# Mutating an antibody Fv against a DUF1922 domain-containing protein

Target, a DUF1922 domain-containing protein from a Nitrososphaeria archaeon (possibly one domain of it): MRKRVYKVVLCKNCGHIQITYAENSYQCFRCGTIMELESSKIIFRTLDLKKAKEKLIDLKSIKQPEFKKLSGR

Starting Fv: VH: EVQLVESGGGLVQPGGSLRLSCAASGFTISDSFIHWVRQAPGQGLEWVAYISVESGYTSYADSVKGRFTISADTSKNTAYLQMNSLRAEDTAVYYCARVEPDEDGFTIEQGLTYWGQGTLVTVSS VL: DIQMTQSPSSLSASVGDRVTITCRASQSVSDLFAWYQQKPGKAPKLLIYSIDDLASGVPSRFSGSRSGTDFTLTISSLQPEDFATYYCQQWSSSSQTATFGQGTKVEIK

Predicted starting complex, target first:
């Protein structure tokens, strides 16, 4: 049984920020593009899902107002 | 109780059109990813399309791209699959299915948790 | 493109047997891998997601594993309610699509 490393990641196609624990590739939940994981696109990593969620909330509240507008329509 | 109920299936001629509906109850689809998956008689499963209802983004299997359109109407809590230029190979039971976010509203690599009962589409001359 | 080859296409087993079902991907793949169970006349049911995570309410006799490009579903002690068809599913970054295996029918011996 493998450990889950939670990563806050940036979609290079649409700029969406999300959490994944995938090791190789993940699906962007905004544009649907399946992305190869690259360390340069990983903003934050942790073994604690709660910390990953807190980081994502902080990032969305401060740096990504356009993405909040799209989800809130 | 969470439910997905498909409707709109039926018999249609090749080249025709149908619109399938996926009516949701027990949850609000605005926070959901809705998929369509089909199964031809006696055959396996084939993924068709998905929509991120929150963002409006969509993705399609190559076999249906340009012919099918997935959409959602949050005021009716319903997703749709518009099927145009139908072919005999589109004959199948069509299921809608949902990826469930966790209690905080995040979706993290979950499979298709909830499925409807399916609606049959028959494309035949 | 990732091709999923599921084997066997069918098998016969008795209650209490250990059953293994394999999906082979044609190339190296990600953690975006799931197993589904389907009984006649019913919609599929999620068993396992992310290779080895058991879905809510699924009995612990079901398990998933990976070795390279080979993915395995194991039923440690087959029960009467486990006679069904099983499908693997993979998302492909190269084709941007999901692919199901062809299915494995588990029948009463």
């Amino acid at each position: 049984m493998r450990k889950r490393v939670y990563k806050v990641v940036l979609c290079k196609n649409c700029g969406h920020i999300q959490i994944t624990y995938a090791e190789n590739s993940y699906q962007c939940f905004r544009c649907g593009t399946i992305m190869e994981l690259e360390s340069s696109k990983i903003i934050f990593r942790t073994l604690d899902l709660k910390k990953a969620k807190e980081k994502l909330i902080d990032l969305k509240s401060i740096k990504q107002p356009e993405f909040k507008k799209l989800s809130g329509r | 109780e969470v439910q997905l109920v498909e409707s709109g299936g039926g018999l249609v001629q090749p080249g025709g059109s149908l619109r399938l509906s996926c009516a949701a109850s027990g949850f609000t689809i605005s926070d959901s990813f809705i998929h369509w998956v089909r199964q031809a008689p006696g055959q396996g499963l084939e993924w068709v399309a998905y929509i991120s209802v929150e963002s409006g983004y969509t993705s399609y299997a190559d076999s249906v791209k340009g012919r099918f359109t997935i959409s959602a109407d949050t005021s009716k809590n319903t997703a749709y699959l518009q099927m145009n230029s139908l072919r005999a190979e589109d004959t199948a039971v069509y299921y809608c299915a949902r990826v469930e976010p966790d209690e905080d509203g995040f979706t993290i690599e979950q499979g298709l948790t909830y499925w409807g009962q399916g609606t049959l589409v028959t494309v035949s001359s | 493109d990732i091709q999923m080859t599921q084997s066997p296409s069918s098998l016969s087993a008795s209650v209490g047997d250990r059953v293994t079902i394999t999906c082979r991907a044609s190339q190296s793949v990600s953690d975006l891998f799931a197993w589904y169970q389907q009984k006649p006349g019913k919609a599929p049911k999620l068993l396992i997601y992310s290779i080895d995570d058991l879905a809510s309410g699924v009995p612990s006799r079901f398990s998933g594993s990976r070795s390279g490009t080979d993915f395995t579903l194991t039923i440690s002690s087959l029960q009467p309610e486990d006679f069904a068809t099983y499908y693997c599913q993979q998302w492909s970054s190269s084709s941007q699509t999901a692919t199901f295996g062809q299915g494995t029918k588990v029948e009463i011996k």

All structures here are computed models, and all binding outcomes are predictions drawn from them. Numbering is sequential along each chain. Binder residues carry VH or VL, and unprefixed residues are the target's.

The site spans strands, loops and a helix. At the start, VH CDR-H1 and CDR-H2 meet the F29–G32 stretch, while CDR-H3 reaches I19, Y21 and the helical residues L49, K53, L56 and I57. VL meets R2, R4, the loop around E23 and the strand bearing I34. Each trial modifies the baseline, the best design so far, and only improvements carry forward.

## Trial 1: VL D31V

VL D31, in CDR-L1, forms a salt bridge with R2 and hydrogen-bonds to the backbone of E23, close to that residue's like charge. Predicted affinity declines sharply with VL D31V.

The variant has no reliable pose. Valine removes the possible repulsion but supplies neither charge nor side-chain hydrogen bonds, which probably matter more at this polar loop.

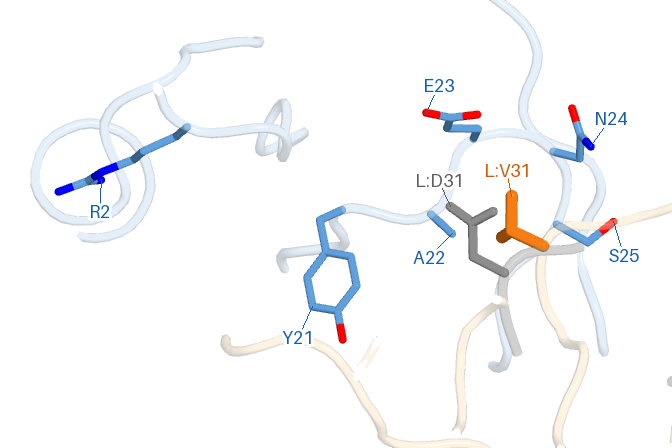
VL D31V near R2 and Y21–S25, with the old side chain gray, the new one orange and target residues blue. Only one of the repeated predictions is pictured each time, with dashes for its possible hydrogen bonds; some don't hold up in repeat predictions, and the text doesn't count them.

## Trial 2: VH S52I + VL D31E

VH S52, in CDR-H2, only grazes F29 and R30, while VL D31 holds R2 and the E23 backbone. Introduced into the baseline, the pair is predicted to loosen binding greatly.

No dependable pose emerges. Isoleucine may crowd a tight spot, or the longer glutamate may overshoot aspartate's partners.

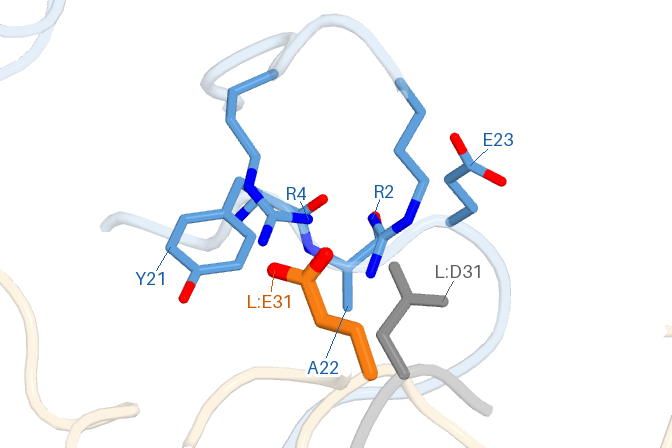
VL D31E laid onto the earlier design's pose, near R2, R4 and Y21–E23.

## Trial 3: VH E109L

VH E109, in CDR-H3, packs against and hydrogen-bonds to T20 and Y21, the latter through the target's backbone. The variant's predicted engagement with the target stays about the same, so the baseline stands.

Leucine finds no lasting contact. The pose shifts, with VH T107 leaving F29 and VL L32 meeting S25. The glutamate's bonds seem dispensable, perhaps because water can satisfy the same groups.

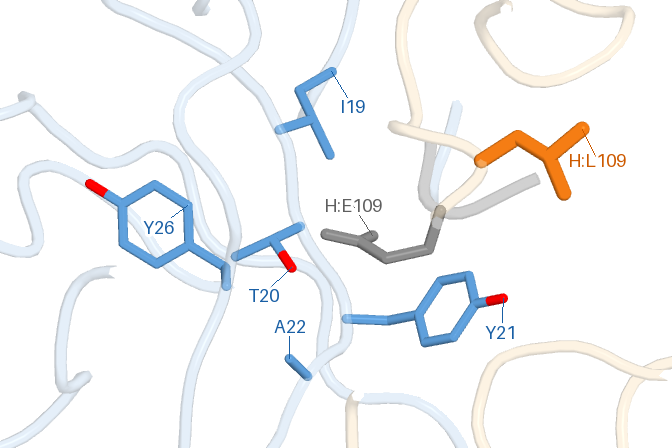
VH E109L near I19–A22 and Y26.

## Trial 4: VL D53G

VL D53, in CDR-L2, makes a salt bridge with R4 and a hydrogen bond to Y21. If tested, VL D53G should come out ahead, and it becomes the baseline.

Glycine bonds to Y21 through its own backbone. VL Y49 now packs against Y21, VL L32 against S25 and VH I108 against I19, while VH E109 loses its bond to T20. Removing the side chain may let the Fv settle closer, repaying the lost salt bridge.

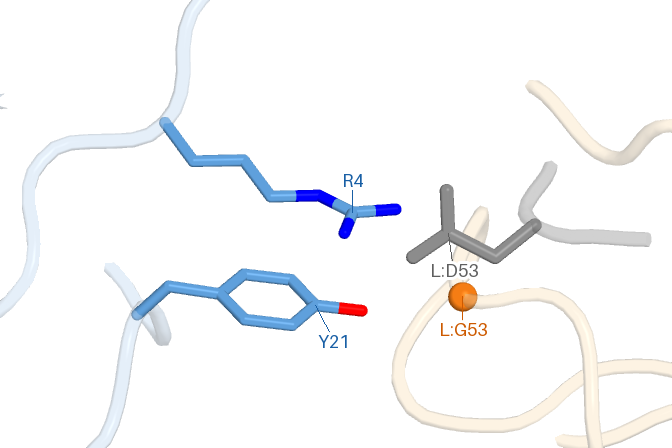
VL D53G with R4 and Y21.

## Trial 5: VH F33Y + VH D104E + VL D31E

VH F33, in CDR-H1, lies against Q27–R30 and G32. The backbone of VH D104, in CDR-H3, bonds to K60. VL D31 now nestles against A22–N24, hydrogen-bonding along E23–S25. The predicted result is a large loss relative to the baseline.

The complex cannot be modeled with confidence. VL D31E recurs from trial 2, suggesting that aspartate's length matters, but the other mutations could also be responsible.

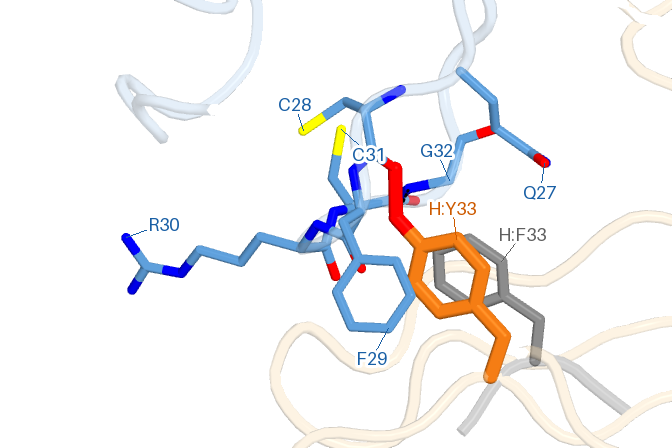
VH F33Y beside Q27–G32.

## Trial 6: VH S52A

In the current baseline, VH S52 hydrogen-bonds to the R30 backbone. For VH S52A, computed affinity declines.

Alanine packs against C31, and the pose shifts. VH P101 and VH I108 reach F29, but VH T107 leaves it, VH I108 leaves I19, and VH F106 leaves I57. The small hydroxyl probably helps hold the Fv in register with the target loop.

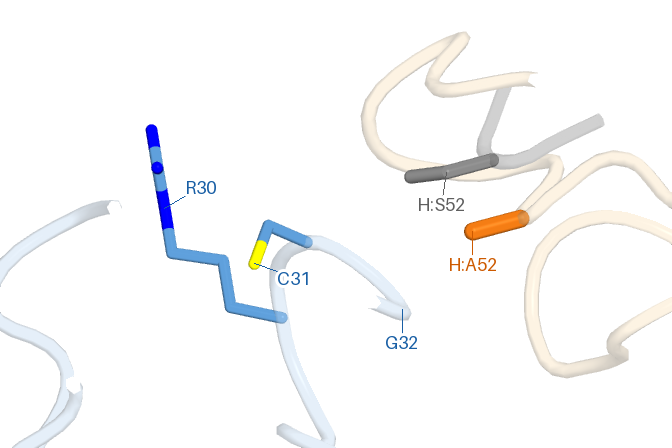
VH S52A beside R30, C31 and G32.

## Trial 7: VH F106L

VH F106, in CDR-H3, rests against K53, L56 and I57 on the helix. The mutation is expected to weaken binding.

The model gives no trustworthy pose. Leucine is still hydrophobic, so this surface may need the reach and flat face of a phenyl ring.

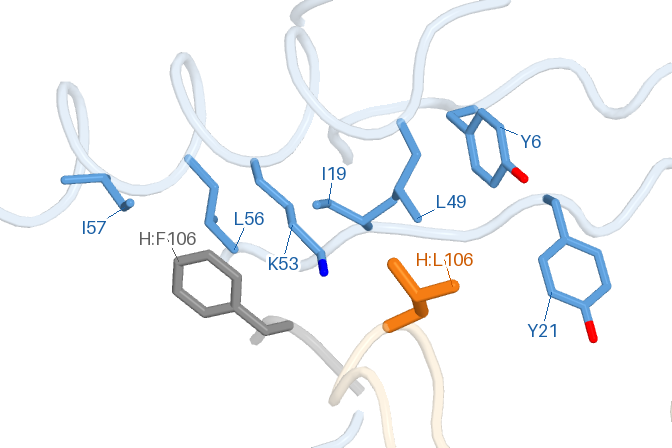
VH F106L near Y6, I19, Y21, L49, K53, L56 and I57.

## Trial 8: VH D104F + VL W91F

VH D104 bonds to K60 through its backbone, and VL W91, in CDR-L3, packs against I34. Predicted engagement with the target fades.

VH F104 keeps the backbone bond and adds packing with F67. VL F91 still touches I34, while VL L32 loses S25. The smaller ring may fill its space less well, though neither mutation is isolated.

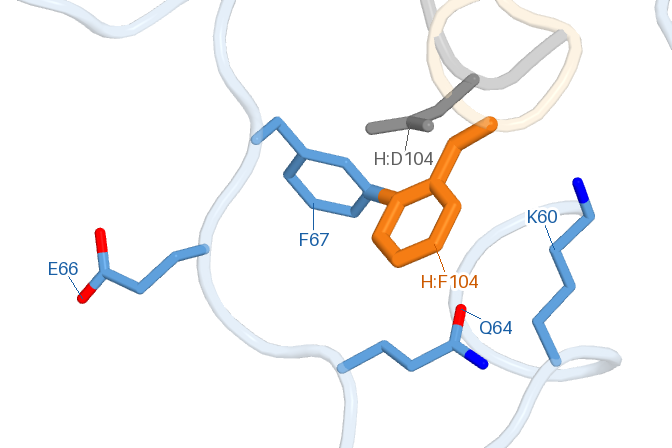
VH D104F near K60, Q64, E66 and F67.

## Trial 9: VH D104F + VL I51T

VH D104 has its backbone bond to K60, while VL I51, in CDR-L2, has no persistent target contact. This pair should come out behind the baseline.

Its pose is uncertain, and the old contacts offer no explanation.

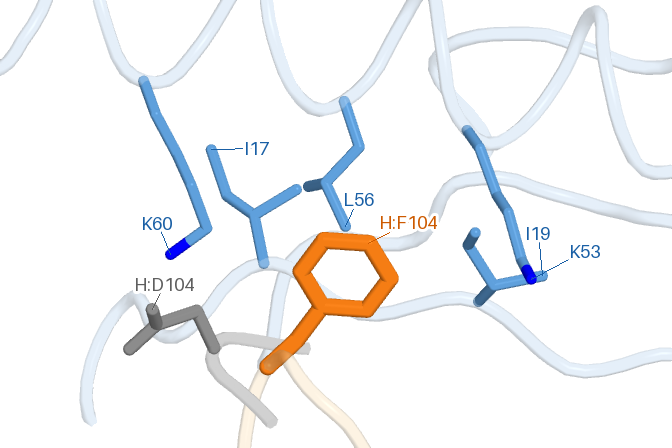
VH D104F laid onto the earlier design's pose, near I17, I19, K53, L56 and K60.

## Trial 10: VH F33H + VH E54S + VH I108V

VH F33 covers the stretch around F29, VH E54 in CDR-H2 forms a salt bridge with R30, and VH I108 in CDR-H3 packs against I19 and Y21. The computed result is a loss in binding.

No convincing pose is found. A more polar ring, a missing charge and a shorter hydrophobic side chain could each contribute.

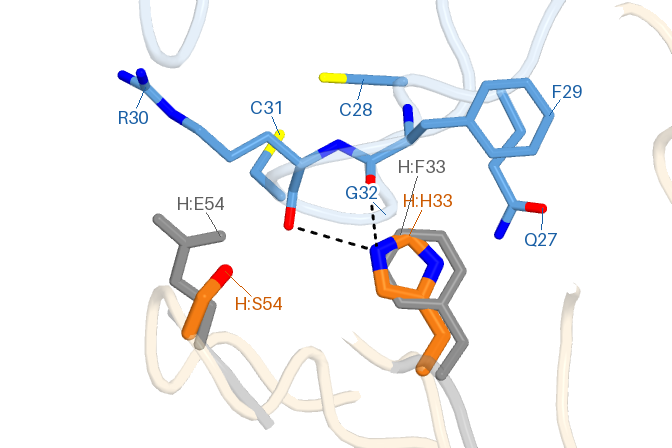
VH F33H and VH E54S beside Q27–G32.

## Trial 11: VH F33I + VH D104F

VH F33 again starts against Q27–R30 and G32, and VH D104 with its backbone bond to K60. Predicted affinity improves, and both mutations enter the baseline.

VH I33 packs more narrowly, against F29 and G32, and VH F104 retains the K60 bond. VH I108 gains Y6, while VL D31 regains the R2 salt bridge and adds a backbone bond to N24. Since VH D104F also appears in two losing pairs, a better fit of the compact isoleucine is plausible, but VH F33I is never tested alone.

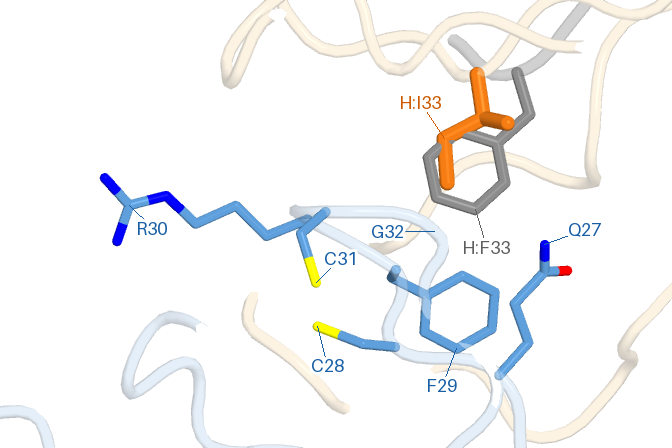
VH F33I beside Q27–G32.

## Trial 12: VH D102T + VH T107I + VL S30A

In CDR-H3, VH D102 hydrogen-bonds to H16, and both it and VH T107 pack against F29. VL S30, in CDR-L1, bonds to S25. Together, the mutations are predicted to loosen binding severely.

VH T102 loses steady contact, VL A30 only brushes S25, and VH I107 stays on F29. VH G105 loses its backbone pairing with I19, VH I33 leaves G32, and VH V99 leaves F29. New contacts, including a salt bridge from VL D52 to R4, apparently cannot offset the missing hydrogen bonds.

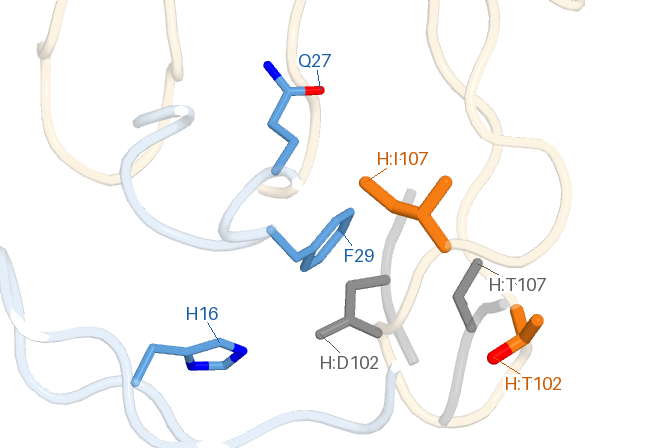
VH T107I and VH D102T near H16, Q27 and F29.

## Trial 13: VH Y50N + VH T107M

VH Y50, in CDR-H2, packs against G32 and bonds to its backbone, while VH T107 touches F29. Modeled engagement with the target drops steeply.

VH N50 merely grazes Q27, and VH M107 remains on F29. VH D102 loses H16, and VH I108 loses Y6. Asparagine is probably too short to replace tyrosine, although both trials that enlarge VH T107 fare badly, so crowding there is also possible.

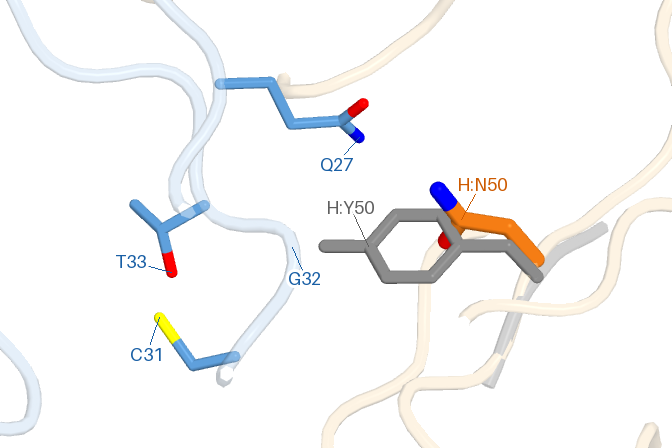
VH Y50N near Q27 and C31–T33.

## Trial 14: VH Y57Q + VL S50M + VL I51T

VH Y57, in CDR-H2, makes only glancing contact with C31 and T33. In CDR-L2, VL S50 packs against Y21 and bonds to R2 through its own backbone, while VL I51 skims R2. The variant should come out ahead, and all three mutations join the baseline.

VH Q57 hydrogen-bonds to N13, T33 and the backbone of C31, against which it also packs. VL M50 keeps the earlier contacts and adds A22, while VL T51 has no steady contact. Framework residue VL R66 gains a bond to N24, though VH I33 leaves G32 and VL L32 leaves Q27. The flexible amide and methionine's extra reach are likely contributors, but their shares are unknown.

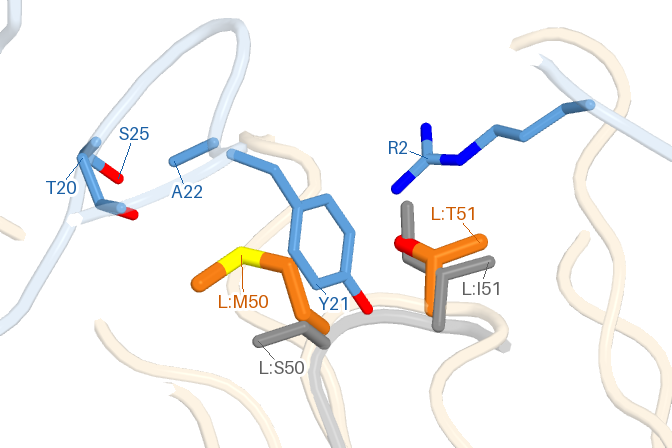
VL S50M and VL I51T near R2, T20–A22 and S25.

## Trial 15: VH S52D + VH F106D + VH Q110E

VH S52 bonds to the R30 backbone and touches C31, and VH F106 lies on the helix. VH Q110, in CDR-H3, packs against Q27 and F29 and bonds to the Q27 backbone. The prediction is a large loss against the baseline.

No credible pose results. Each mutation introduces a carboxylate, which is costly to bury, suits L56 and I57 poorly, and cannot donate a hydrogen bond to a backbone carbonyl.

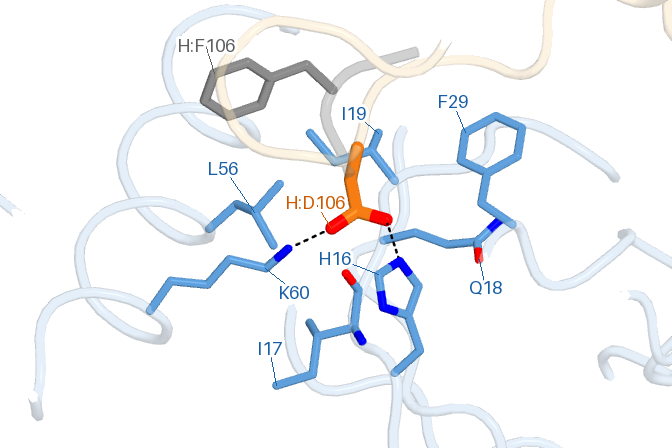
VH F106D near H16–I19, F29, L56 and K60.

## Trial 16: VH F106H + VL Y49S + VL L54P

VH F106 packs against K53, L56 and I57, and framework residue VL Y49 against Y21. VL L54, in CDR-L2, has no stable target contact. Predicted affinity declines.

VH H106 fails to hold the helix, VL S49 hardly reaches Y21, and VL P54 just brushes M1. The bonds from VH F104 to K60, VH G105 to I19 and VL D52 to Y21 disappear, although VH E109 gains Y21 and VL D52 gains R4. Lost aromatic packing is a likely cause, and proline may also distort its loop.

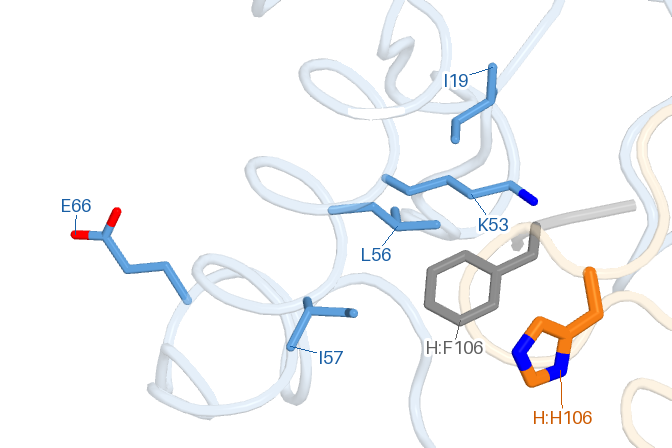
VH F106H near I19, K53, L56, I57 and E66.

## Trial 17: VL W91Y

VL W91 now packs against both Q27 and I34. Placed in the baseline, VL W91Y is predicted to weaken binding greatly.

Tyrosine keeps both partners, so local contacts do not explain the drop. Elsewhere, VH Q57 loses C31 and VH D102 loses H16, while VH P101 gains F29. With phenylalanine also part of a losing variant, the larger indole may be helping to position VH on the target.

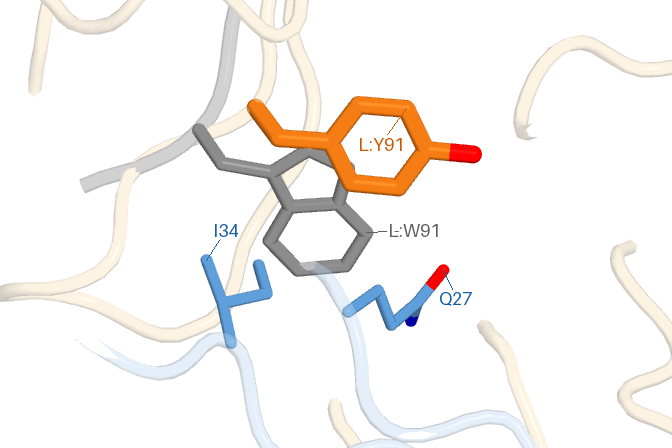
VL W91Y with Q27 and I34.

## The resulting design

The best design comes from trial 14 and carries VH F33I + VH Y57Q + VH D104F + VL S50M + VL I51T + VL D53G. It is predicted to bind far better than the start, with a confidently modeled interface.

Final Fv: VH: EVQLVESGGGLVQPGGSLRLSCAASGFTISDSIIHWVRQAPGQGLEWVAYISVESGQTSYADSVKGRFTISADTSKNTAYLQMNSLRAEDTAVYYCARVEPDEFGFTIEQGLTYWGQGTLVTVSS VL: DIQMTQSPSSLSASVGDRVTITCRASQSVSDLFAWYQQKPGKAPKLLIYMTDGLASGVPSRFSGSRSGTDFTLTISSLQPEDFATYYCQQWSSSSQTATFGQGTKVEIK

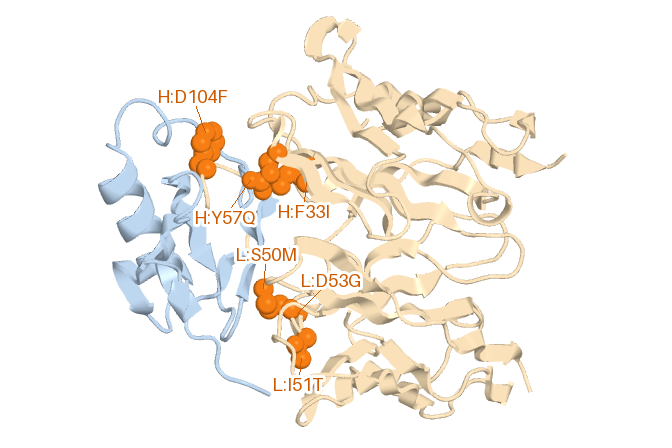
The whole final complex, with the target pale blue, the binder pale orange and side chains that differ from the start as orange spheres.

## What the predictions favor for this target

The predictions favor hydrophobic packing on the helix and neighboring strands: VH F106 against K53, L56 and I57, VH I108 against Y6, I19, Y21 and L49, and the indole of VL W91 against Q27 and I34. The best design surrounds F29 with modest side chains, including VH I33 and VH T107.

The target's loops appear to want polar groups of the right length. These include the short carboxylate of VL D31 at E23 and N24, the hydroxyls of VH S52 and VH Y50 at the R30 and G32 backbones, and the amide of VH Q57 among N13, C31 and T33. Near Y21, the models favor glycine at VL 53 and accommodate methionine at VL 50.

Avoid smaller or more polar replacements for VH F106, smaller rings at VL 91, and changes to VL D31 or VH S52. Be wary of enlarging VH T107 or burying new acids, though that evidence comes only from combined mutations. Some polar contacts look expendable: predicted binding holds without the hydrogen bonds of VH E109 and improves when VL D53 gives up its salt bridge.